# Side-chain replacements in a minibinder against RuvC

The starting design is a 72-residue minibinder, two helices joined by a loop, and it has no reliably predicted position on its target. That target is the crossover junction endodeoxyribonuclease RuvC from Chlorobium phaeovibrioides. Every structure and binding outcome described here is computed rather than measured.

Target sequence: MVVLGIDPGSLATGYGVVSGDGRESFRALSCGLIRLHPRKSHAVRVGEIYRELSELIGELKPDRVAIETAFVGKNVQSALKLGQVRGAIMALSFNSGVPIFEYAPREVKSAVTGRGGAAKEQVAFMVASMLSLSSVPKPFDVTDALGVALCDLLRCGGGQKERQTDMKGSGGGLCGWGDFVRASPDRVL

Starting design: SKKAMAIEIYAEALGRIGRDFRRDVEEARADRRSPDSRAPESDHQEFLQLSAERAIPQVRLFTRLLLEVLNQ

The predicted pose of the binder on its target:
């Protein structure tokens, strides 16, 4: 199982590609940061994110895309710009035939560290430990992206039957009783 | 210290796995108690089996990481 995790941003977008075997053995296949020049237009930045992630998907052929849910901040223009970046990533995933899953920051932190309120340093430490990395990757955008991929592998990835769904506003619920019943439609109700 | 932080984080991760499994048990039990439930008992059993199969490898992972840090 190979998951592409993405931490979207309009100036820097973190990515991490993680392979998981039986939810207890994980390896980073690739990780890094898509840095964008602050003086380029937002449309150019969105296009460059799309292009670079498209190349990554073509090379590594992930089975799933995992993205962190955006929170609306106080700055409406920043929220709209981030929404456009996220929309491009969603369209890319669809056009590539790769299902995309969203996780709230609290869900990612809980899956990786056991605490939804964990500090970014704790998340980064756990990501490095679970992937057996010799040092903690920098910046936090990279470890956040790897953390989203690990969250997906720990909760709903792996040996479960495939169920492709449209983009949902919240992740994590795909592994509960309700999701189990829906994934097996030939069962009574 | 880094060691003390690691021990605490691994323990919290193990705690999360237990809470997640308990939640899955309660969701299946709530469905069984529902007068509108049409799911057979084999579905409840299969769901809990899959939930346990998801939990067991994670317990092994965090227990191994905990033992490694304790042996440093």
């Amino acid at each position: 199982m190979v998951v592409l995790g993405i931490d979207p941003g309009s100036l820097a977008t973190g990515y991490g590609v993680v392979s998981g075997d039986g939810r207890e053995s994980f390896r980073a296949l690739s990780c890094g940061l898509i840095r964008l020049h602050p003086r380029k237009s937002h449309a150019v930045r969105v296009g460059e994110i799309y292009r670079e992630l498209s190349e990554l998907i073509g090379e590594l052929k992930p089975d799933r895309v995992a993205i962190e849910t955006a929170f609306v901040g106080k700055n409406v223009q920043s929220a709209l710009k981030l929404g456009q970046v996220r929309g491009a990533i969603m369209a890319l995933s669809f056009n590539s035939g790769v299902p995309i899953f969203e996780y709230a920051p609290r869900e990612v932190k809980s899956a990786v560290t056991g605490r939804g309120g964990a500090a970014k340093e704790q998340v980064a430490f756990m990501v490095a430990s679970m992937l057996s990395l010799s040092s903690v990757p920098k910046p936090f955008d990279v470890t956040d992206a790897l953390g989203v991929a690990l969250c997906d592998l720990l909760r709903c990835g792996g040996g479960q039957k495939e169920r492709q769904t449209d983009m949902k506003g919240s992740g994590g619920g795909l592994c509960g009783w309700g999701d189990f019943v829906r994934a097996s439609p030939d069962r009574v109700l | 210290s880094k060691k003390a932080m690691a021990i605490e984080i691994y323990a919290e991760a193990l705690g999360r796995i237990g809470r997640d499994f308990r939640r899955d048990v309660e969701e299946a039990r709530a469905d069984r108690r529902s007068p509108d439930s049409r799911a057979p008992e084999s579905d409840h059993q299969e769901f809990l089996q899959l939930s346990a199969e998801r939990a067991i490898p994670q317990v092994r992972l965090f227990t191994r990481l905990l033992l490694e840090v304790l042996n440093q």

Each mutant is made from the best design so far and compared with it. RuvC residues are labelled as target residues; all others belong to the binder.

## Mutant 1

With p.Ile9Gln, p.Arg38Tyr and p.Leu61His, predicted affinity is lower. Each helix trades a hydrophobic side chain for a more polar one, and the loop loses a charge. Neither design docks convincingly, so contacts cannot explain the result. The starting design is kept.

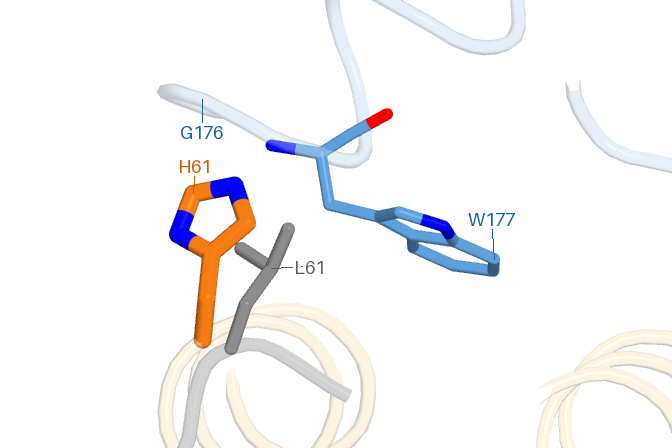
Close-up of p.Leu61His with the old binder laid onto the new pose, showing the old side chain in gray, the new in orange and target Gly176 and Trp177 in blue. Only one of the repeated predictions is pictured each time, with dashes for its possible hydrogen bonds; the text goes by what most predictions agree on, which may be fewer bonds.

## Mutant 2

The replacements p.Ala13Asn and p.His44Arg give a predicted gain, and both are carried forward. The binder now has a defined position. On helix 1, Asn13 rests against target Thr113 and hydrogen-bonds to the backbone of target Val112, Thr113 and Gly114, which alanine's methyl group cannot do. On helix 2, Arg44 lies against target Trp177. Either replacement, or both, may settle the pose.

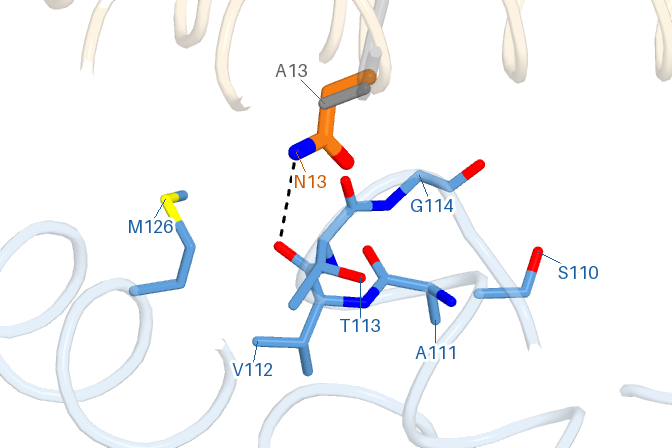
The p.Ala13Asn site with target Val112, Thr113 and Gly114.

## Mutant 3

Combining p.Arg16Ser with p.Asp43Leu lowers predicted affinity, and neither is retained. Arg16, on helix 1, contacts target Ser110, Ala111 and Gly114 and hydrogen-bonds to the backbone of the first, while Asp43, on helix 2, meets target Trp177. The mutant cannot be placed reliably. Serine's shorter reach may matter in this background, but the two effects are not separated.

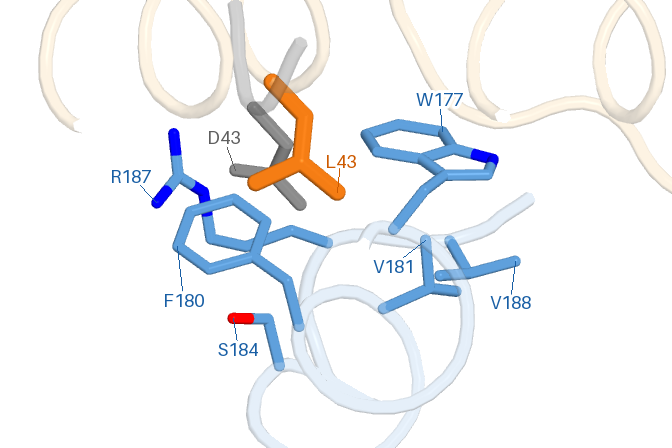
The p.Asp43Leu site with target Trp177, Phe180 and Arg187.

## Mutant 4

For p.Asp31Lys, p.Arg33Val and p.Arg38Asp, the result is a predicted loss. Beforehand, Asp31, late in helix 1, sits against target Trp177, Arg33 grazes target Val181, and loop residue Arg38 has no stable partner. Afterwards the placement is uncertain, perhaps because the charges around the loop are rearranged. The set is discarded.

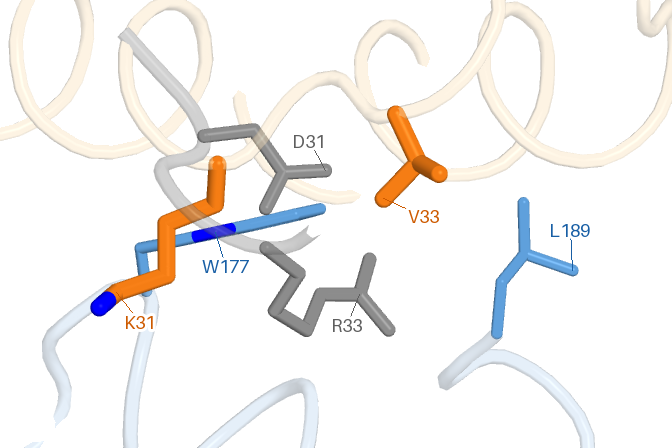
The p.Arg33Val and p.Asp31Lys sites, old binder overlaid on the new pose, with target Trp177 and Leu189.

## Mutant 5

Together, p.Glu12Asp and p.Leu65Ile produce a large predicted gain and enter the best design so far. Asp12, on helix 1, keeps glutamate's contacts with target Gly114 and Arg115 and adds a salt bridge to that arginine. Where Leu65, on helix 2, only brushes target Ser129, Ile65 fits against target Met126, Ser129 and Met130. Nearby Leu61 and Phe62 also reach target Met130, although Tyr10 leaves target Met126. A better-placed carboxylate and closer hydrophobic packing are both plausible causes.

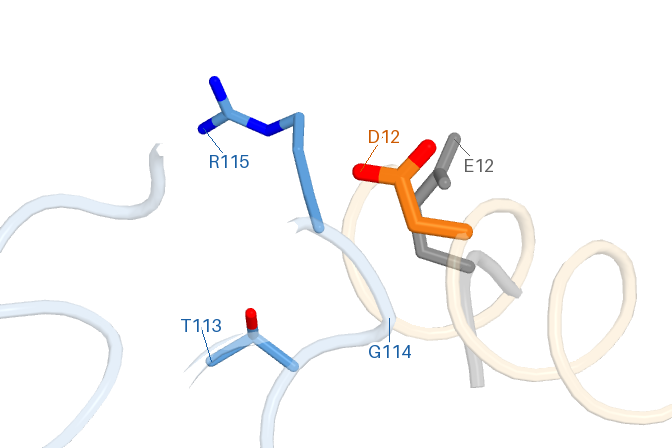
The p.Glu12Asp site with target Thr113, Gly114 and Arg115.

## Mutant 6

Introducing p.Asp12Asn, p.Asn13Ala and p.Asp43Leu leaves predicted affinity about the same, so the mutant is set aside. Asn12 lacks the salt bridge to target Arg115, and Ala13 gives up the hydrogen bonds to the target backbone. Leu43, however, removes a negative charge near target Asp186 and contacts target Phe180, Ser184 and Arg187. These changes may offset one another.

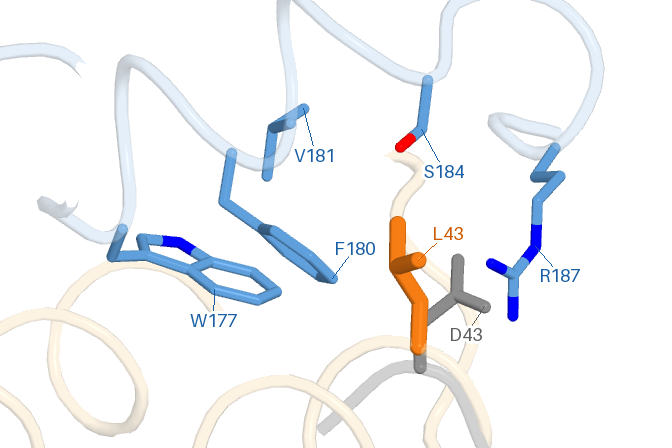
A view of p.Asp43Leu with target Phe180, Ser184 and Arg187.

## Mutant 7

The pair p.Asp43Leu and p.Arg44His makes little difference to predicted affinity and is not adopted. Position 43 loses its contact with target Phe180, and position 44 its contact with target Trp177. Relief of repulsion from target Asp186 may compensate, as may a new salt bridge between Asp31 and target Lys161.

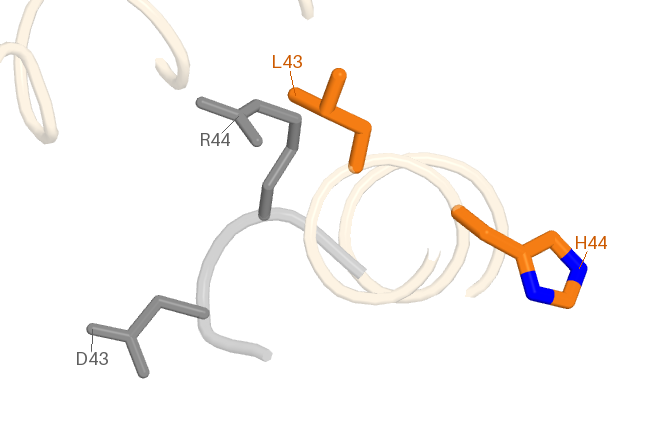
The p.Asp43Leu and p.Arg44His sites, old binder overlaid on the new pose, with no target residue near enough to draw.

## Mutant 8

After p.Arg33Trp and p.Arg38Tyr, predicted affinity is essentially unchanged. Arg33 touches target Val181 but lies near the like-charged target Arg187, which Arg38 skims. Neither aromatic replacement finds a lasting partner on the target, so the rings appear to add nothing to the interface. Both arginines stay.

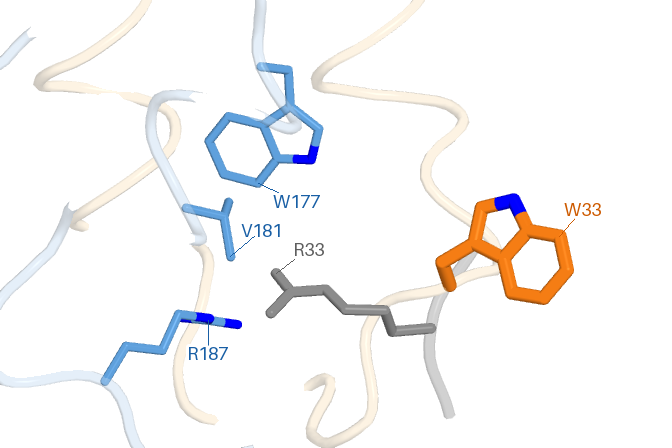
The p.Arg33Trp site with target Trp177, Val181 and Arg187.

## Mutant 9

Pairing p.Asp12Asn with p.Ala28Val yields no clear predicted gain or loss. The salt bridge to target Arg115 becomes a hydrogen bond, which may partly stand in for it. Further along helix 1, valine meets target Trp177 as alanine does. The best design so far stands.

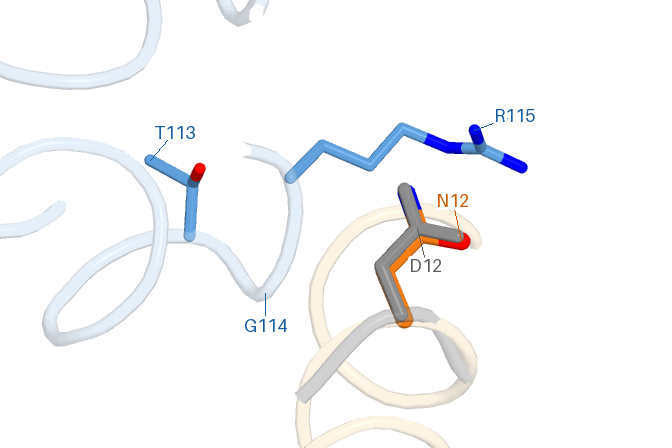
The p.Asp12Asn site with target Gly114 and Arg115.

## Mutant 10

With p.Asn13Ala, p.Asp43Leu and p.Pro57Ser, predicted affinity is slightly higher, and all three are carried forward. Ala13 again forfeits hydrogen bonds, while Leu43 extends across target Phe180, Ser184 and Arg187 and removes the charge near target Asp186. Ser57, on helix 2, keeps proline's contacts with target Arg23 and Glu24 and adds a hydrogen bond to the latter. The backbone of Arg38 also pairs with that of target Leu189.

This design differs from mutant 6 only in having Asp12 and Ser57, so its small advantage may reflect the retained salt bridge, the new hydrogen bond or the removal of a helical proline.

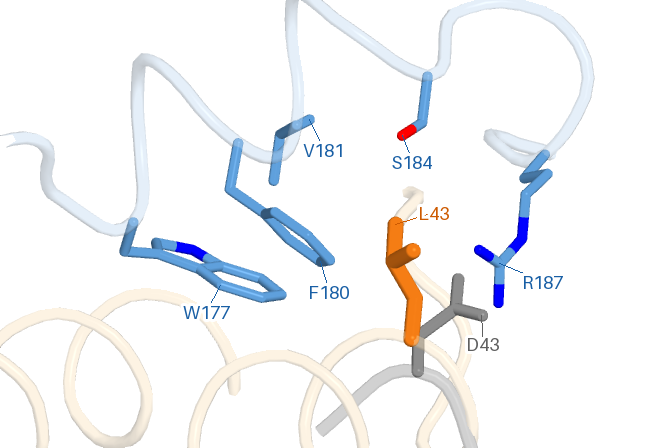
Target Phe180, Ser184 and Arg187 around p.Asp43Leu.

## Mutant 11

The replacements p.Arg16Met and p.Arg44Tyr hold predicted affinity roughly level and are not kept. Met16 lies along target Ser110, Ala111 and Gly114 without arginine's hydrogen bonds to the backbone, and Tyr44 preserves the contact with target Trp177. New salt bridges, from Glu8 to target Arg115 and from Asp20 to target Arg155, may make up the difference.

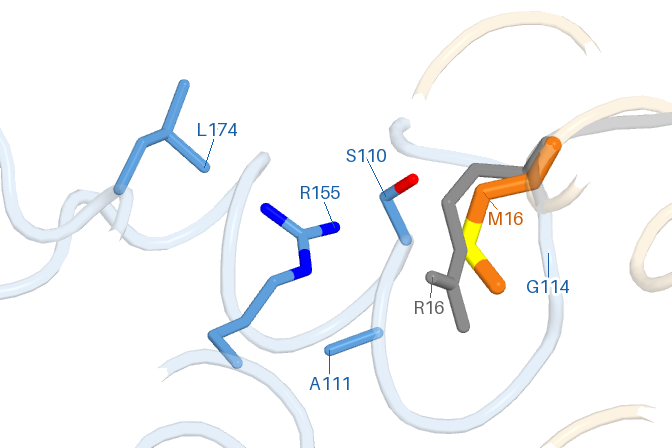
The p.Arg16Met site with target Ser110, Ala111 and Gly114.

## Mutant 12

For p.Leu43Val with p.Glu46Ser, predicted affinity barely moves. Both smaller helix 2 side chains still touch target Phe180, and Val43 reaches target Trp177, but position 46 loses its salt bridge to target Arg187. That bridge seems dispensable here, possibly because Glu8 gains one with target Arg115. Leu43 and Glu46 remain.

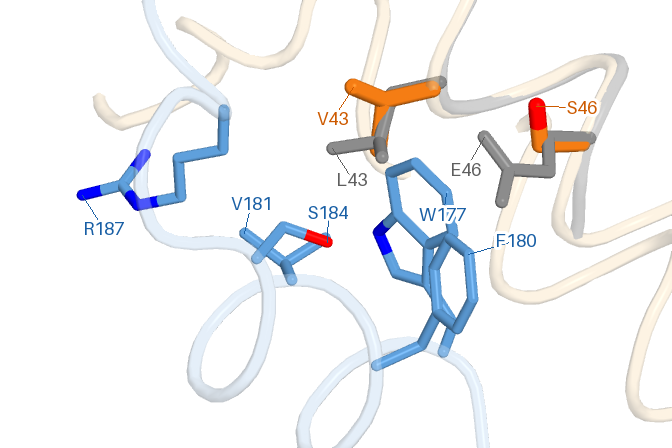
The p.Leu43Val and p.Glu46Ser sites with target Trp177, Phe180 and Arg187.

## Mutant 13

A mutant carrying p.Asp12Thr and p.Val69Gln has much the same predicted affinity and is passed over. Thr12 stays against target Gly114 and Arg115 without a salt bridge. Near the end of helix 2, Gln69 contacts target Phe125 as valine does. Ala6 and Ile9 also reach that ring, perhaps balancing the lost charge pair.

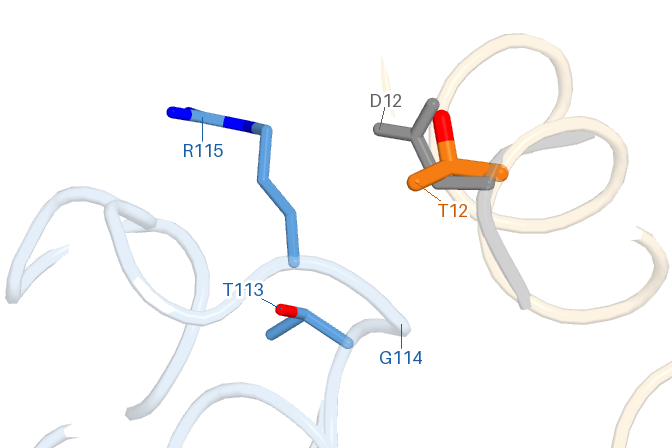
The p.Asp12Thr site with target Thr113, Gly114 and Arg115.

## Mutant 14

Combined, p.Asp12Thr, p.Asp20Ile and p.Leu43Ile bring a predicted loss and are dropped. Thr12 leaves target Arg115 and hydrogen-bonds to the backbone of target Thr113, while Ile43 exchanges target Ser184 for target Trp177. Position 20, on helix 1, has no persistent target contact before or after. Since mutant 13 tolerates Thr12, the cause may be either isoleucine or the combination; the contacts do not settle it.

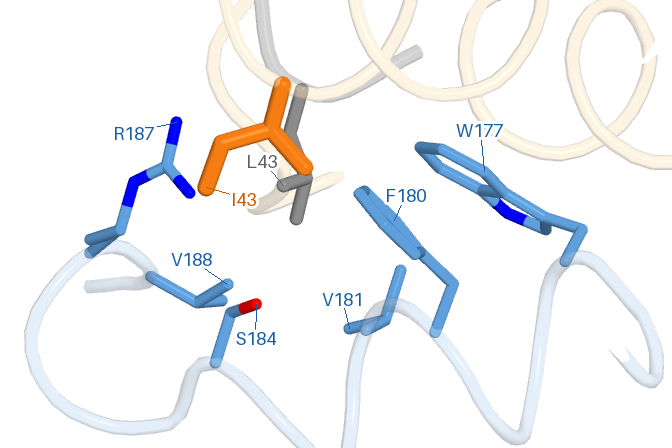
The p.Leu43Ile site with target Trp177, Phe180 and Arg187.

## Mutant 15

With p.Met5Thr and p.Ala39His, predicted affinity shows no real change. Early in helix 1, Met5 rests on target Gln122 and Phe125, whereas the shorter threonine only grazes the glutamine. In the loop, His39 keeps the contact with target Trp177 and adds target Val181, which may compensate. Neither is carried forward.

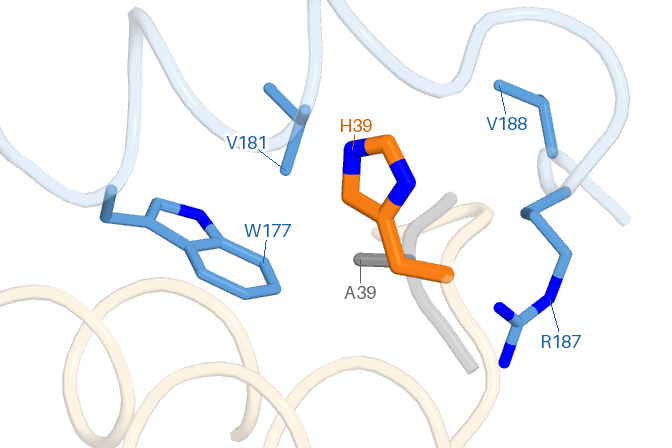
The p.Ala39His site with target Trp177 and Val181.

## Mutant 16

The set p.Asp12Asn, p.Arg16Ser and p.Ser57Ala is about neutral for predicted affinity and is not retained. The salt bridge from position 12 to target Arg115 disappears, as does the hydrogen bond from position 57 to target Glu24. Ser16 hydrogen-bonds to target Ser110, and Asp20 pairs with target Arg155. Unlike mutant 3, this Ser16 design keeps a defined pose, suggesting that the rest of the interface now supports it.

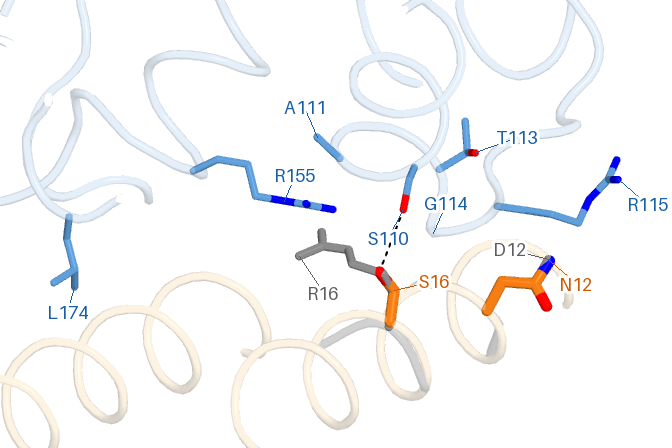
The p.Arg16Ser and p.Asp12Asn sites with target Ser110, Gly114 and Arg115.

## Mutant 17

Making p.Ile9Leu and p.Ser57Asn gives comparable predicted affinity, and the best design so far is unchanged. Leu9 keeps the contact with target Met126 but shifts from target Thr113 to target Arg115 and Gln122. Asn57 touches target Arg23 and loses target Glu24. A salt bridge from Glu8 to target Arg115 may help even the balance.

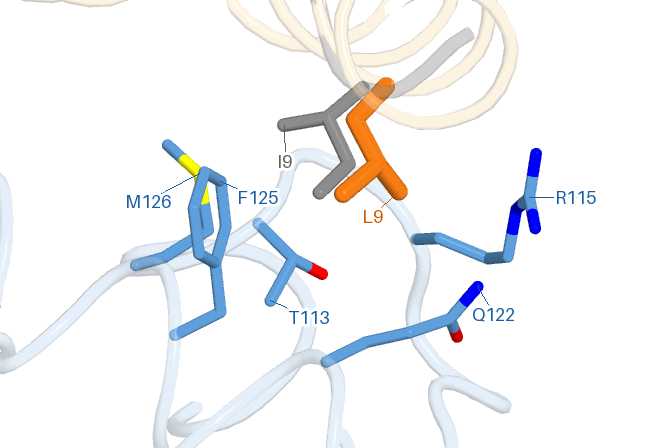
The p.Ile9Leu site with target Arg115, Gln122 and Met126.

## The final design and what the predictions favor

The overall best is mutant 10, with a confidently modelled interface and far higher predicted affinity than the start. It carries p.Glu12Asp, p.Asp43Leu, p.His44Arg, p.Pro57Ser and p.Leu65Ile; position 13 has returned to alanine.

Final design: SKKAMAIEIYADALGRIGRDFRRDVEEARADRRSPDSRAPESLRQEFLQLSAERAISQVRLFTRILLEVLNQ

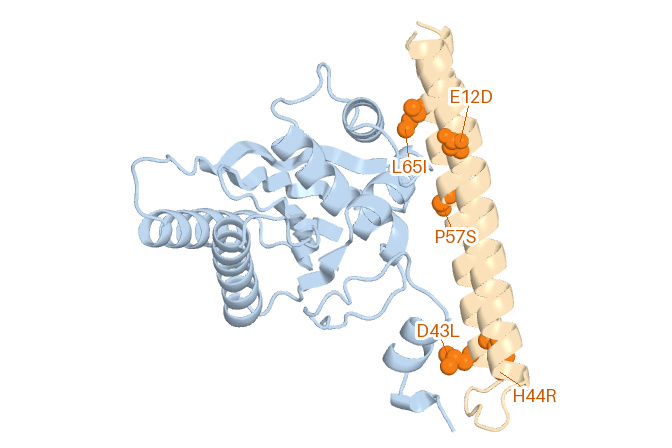
The whole final complex, with the target pale blue, the binder pale orange and side chains that differ from the start as orange spheres.

The predictions favor covering two hydrophobic patches. At the first, Ile9, Leu61, Phe62 and Ile65 supply nonpolar side chains around target Met126 and Met130, with Met5 and Val69 on target Phe125. At the second, Ala28, Asp31, Ala39, Leu43, Arg44, Phe47 and Leu50 surround target Trp177 and Phe180. Leucine or valine is accommodated at position 43, and arginine or tyrosine maintains the contact at 44.

Polar side chains complete the modelled interface. Asp12, Glu46 and Arg60 pair with target Arg115, Arg187 and Glu24 respectively, Ser57 hydrogen-bonds to target Glu24, and Arg16, Arg54 and Gln58 bond to the target backbone. Aspartate at 12 together with isoleucine at 65 gives the largest predicted gain, although the established interface tolerates other residues at 12, 16, 46 and 57.

The predictions disfavor the combinations that put polar residues at 9 and 61, reverse the charges at 31 and 38, place isoleucine at 20 and 43, or shorten Arg16 before Asp12 and Ile65 are present. Each of these includes other replacements, so the caution applies to the combination as a whole.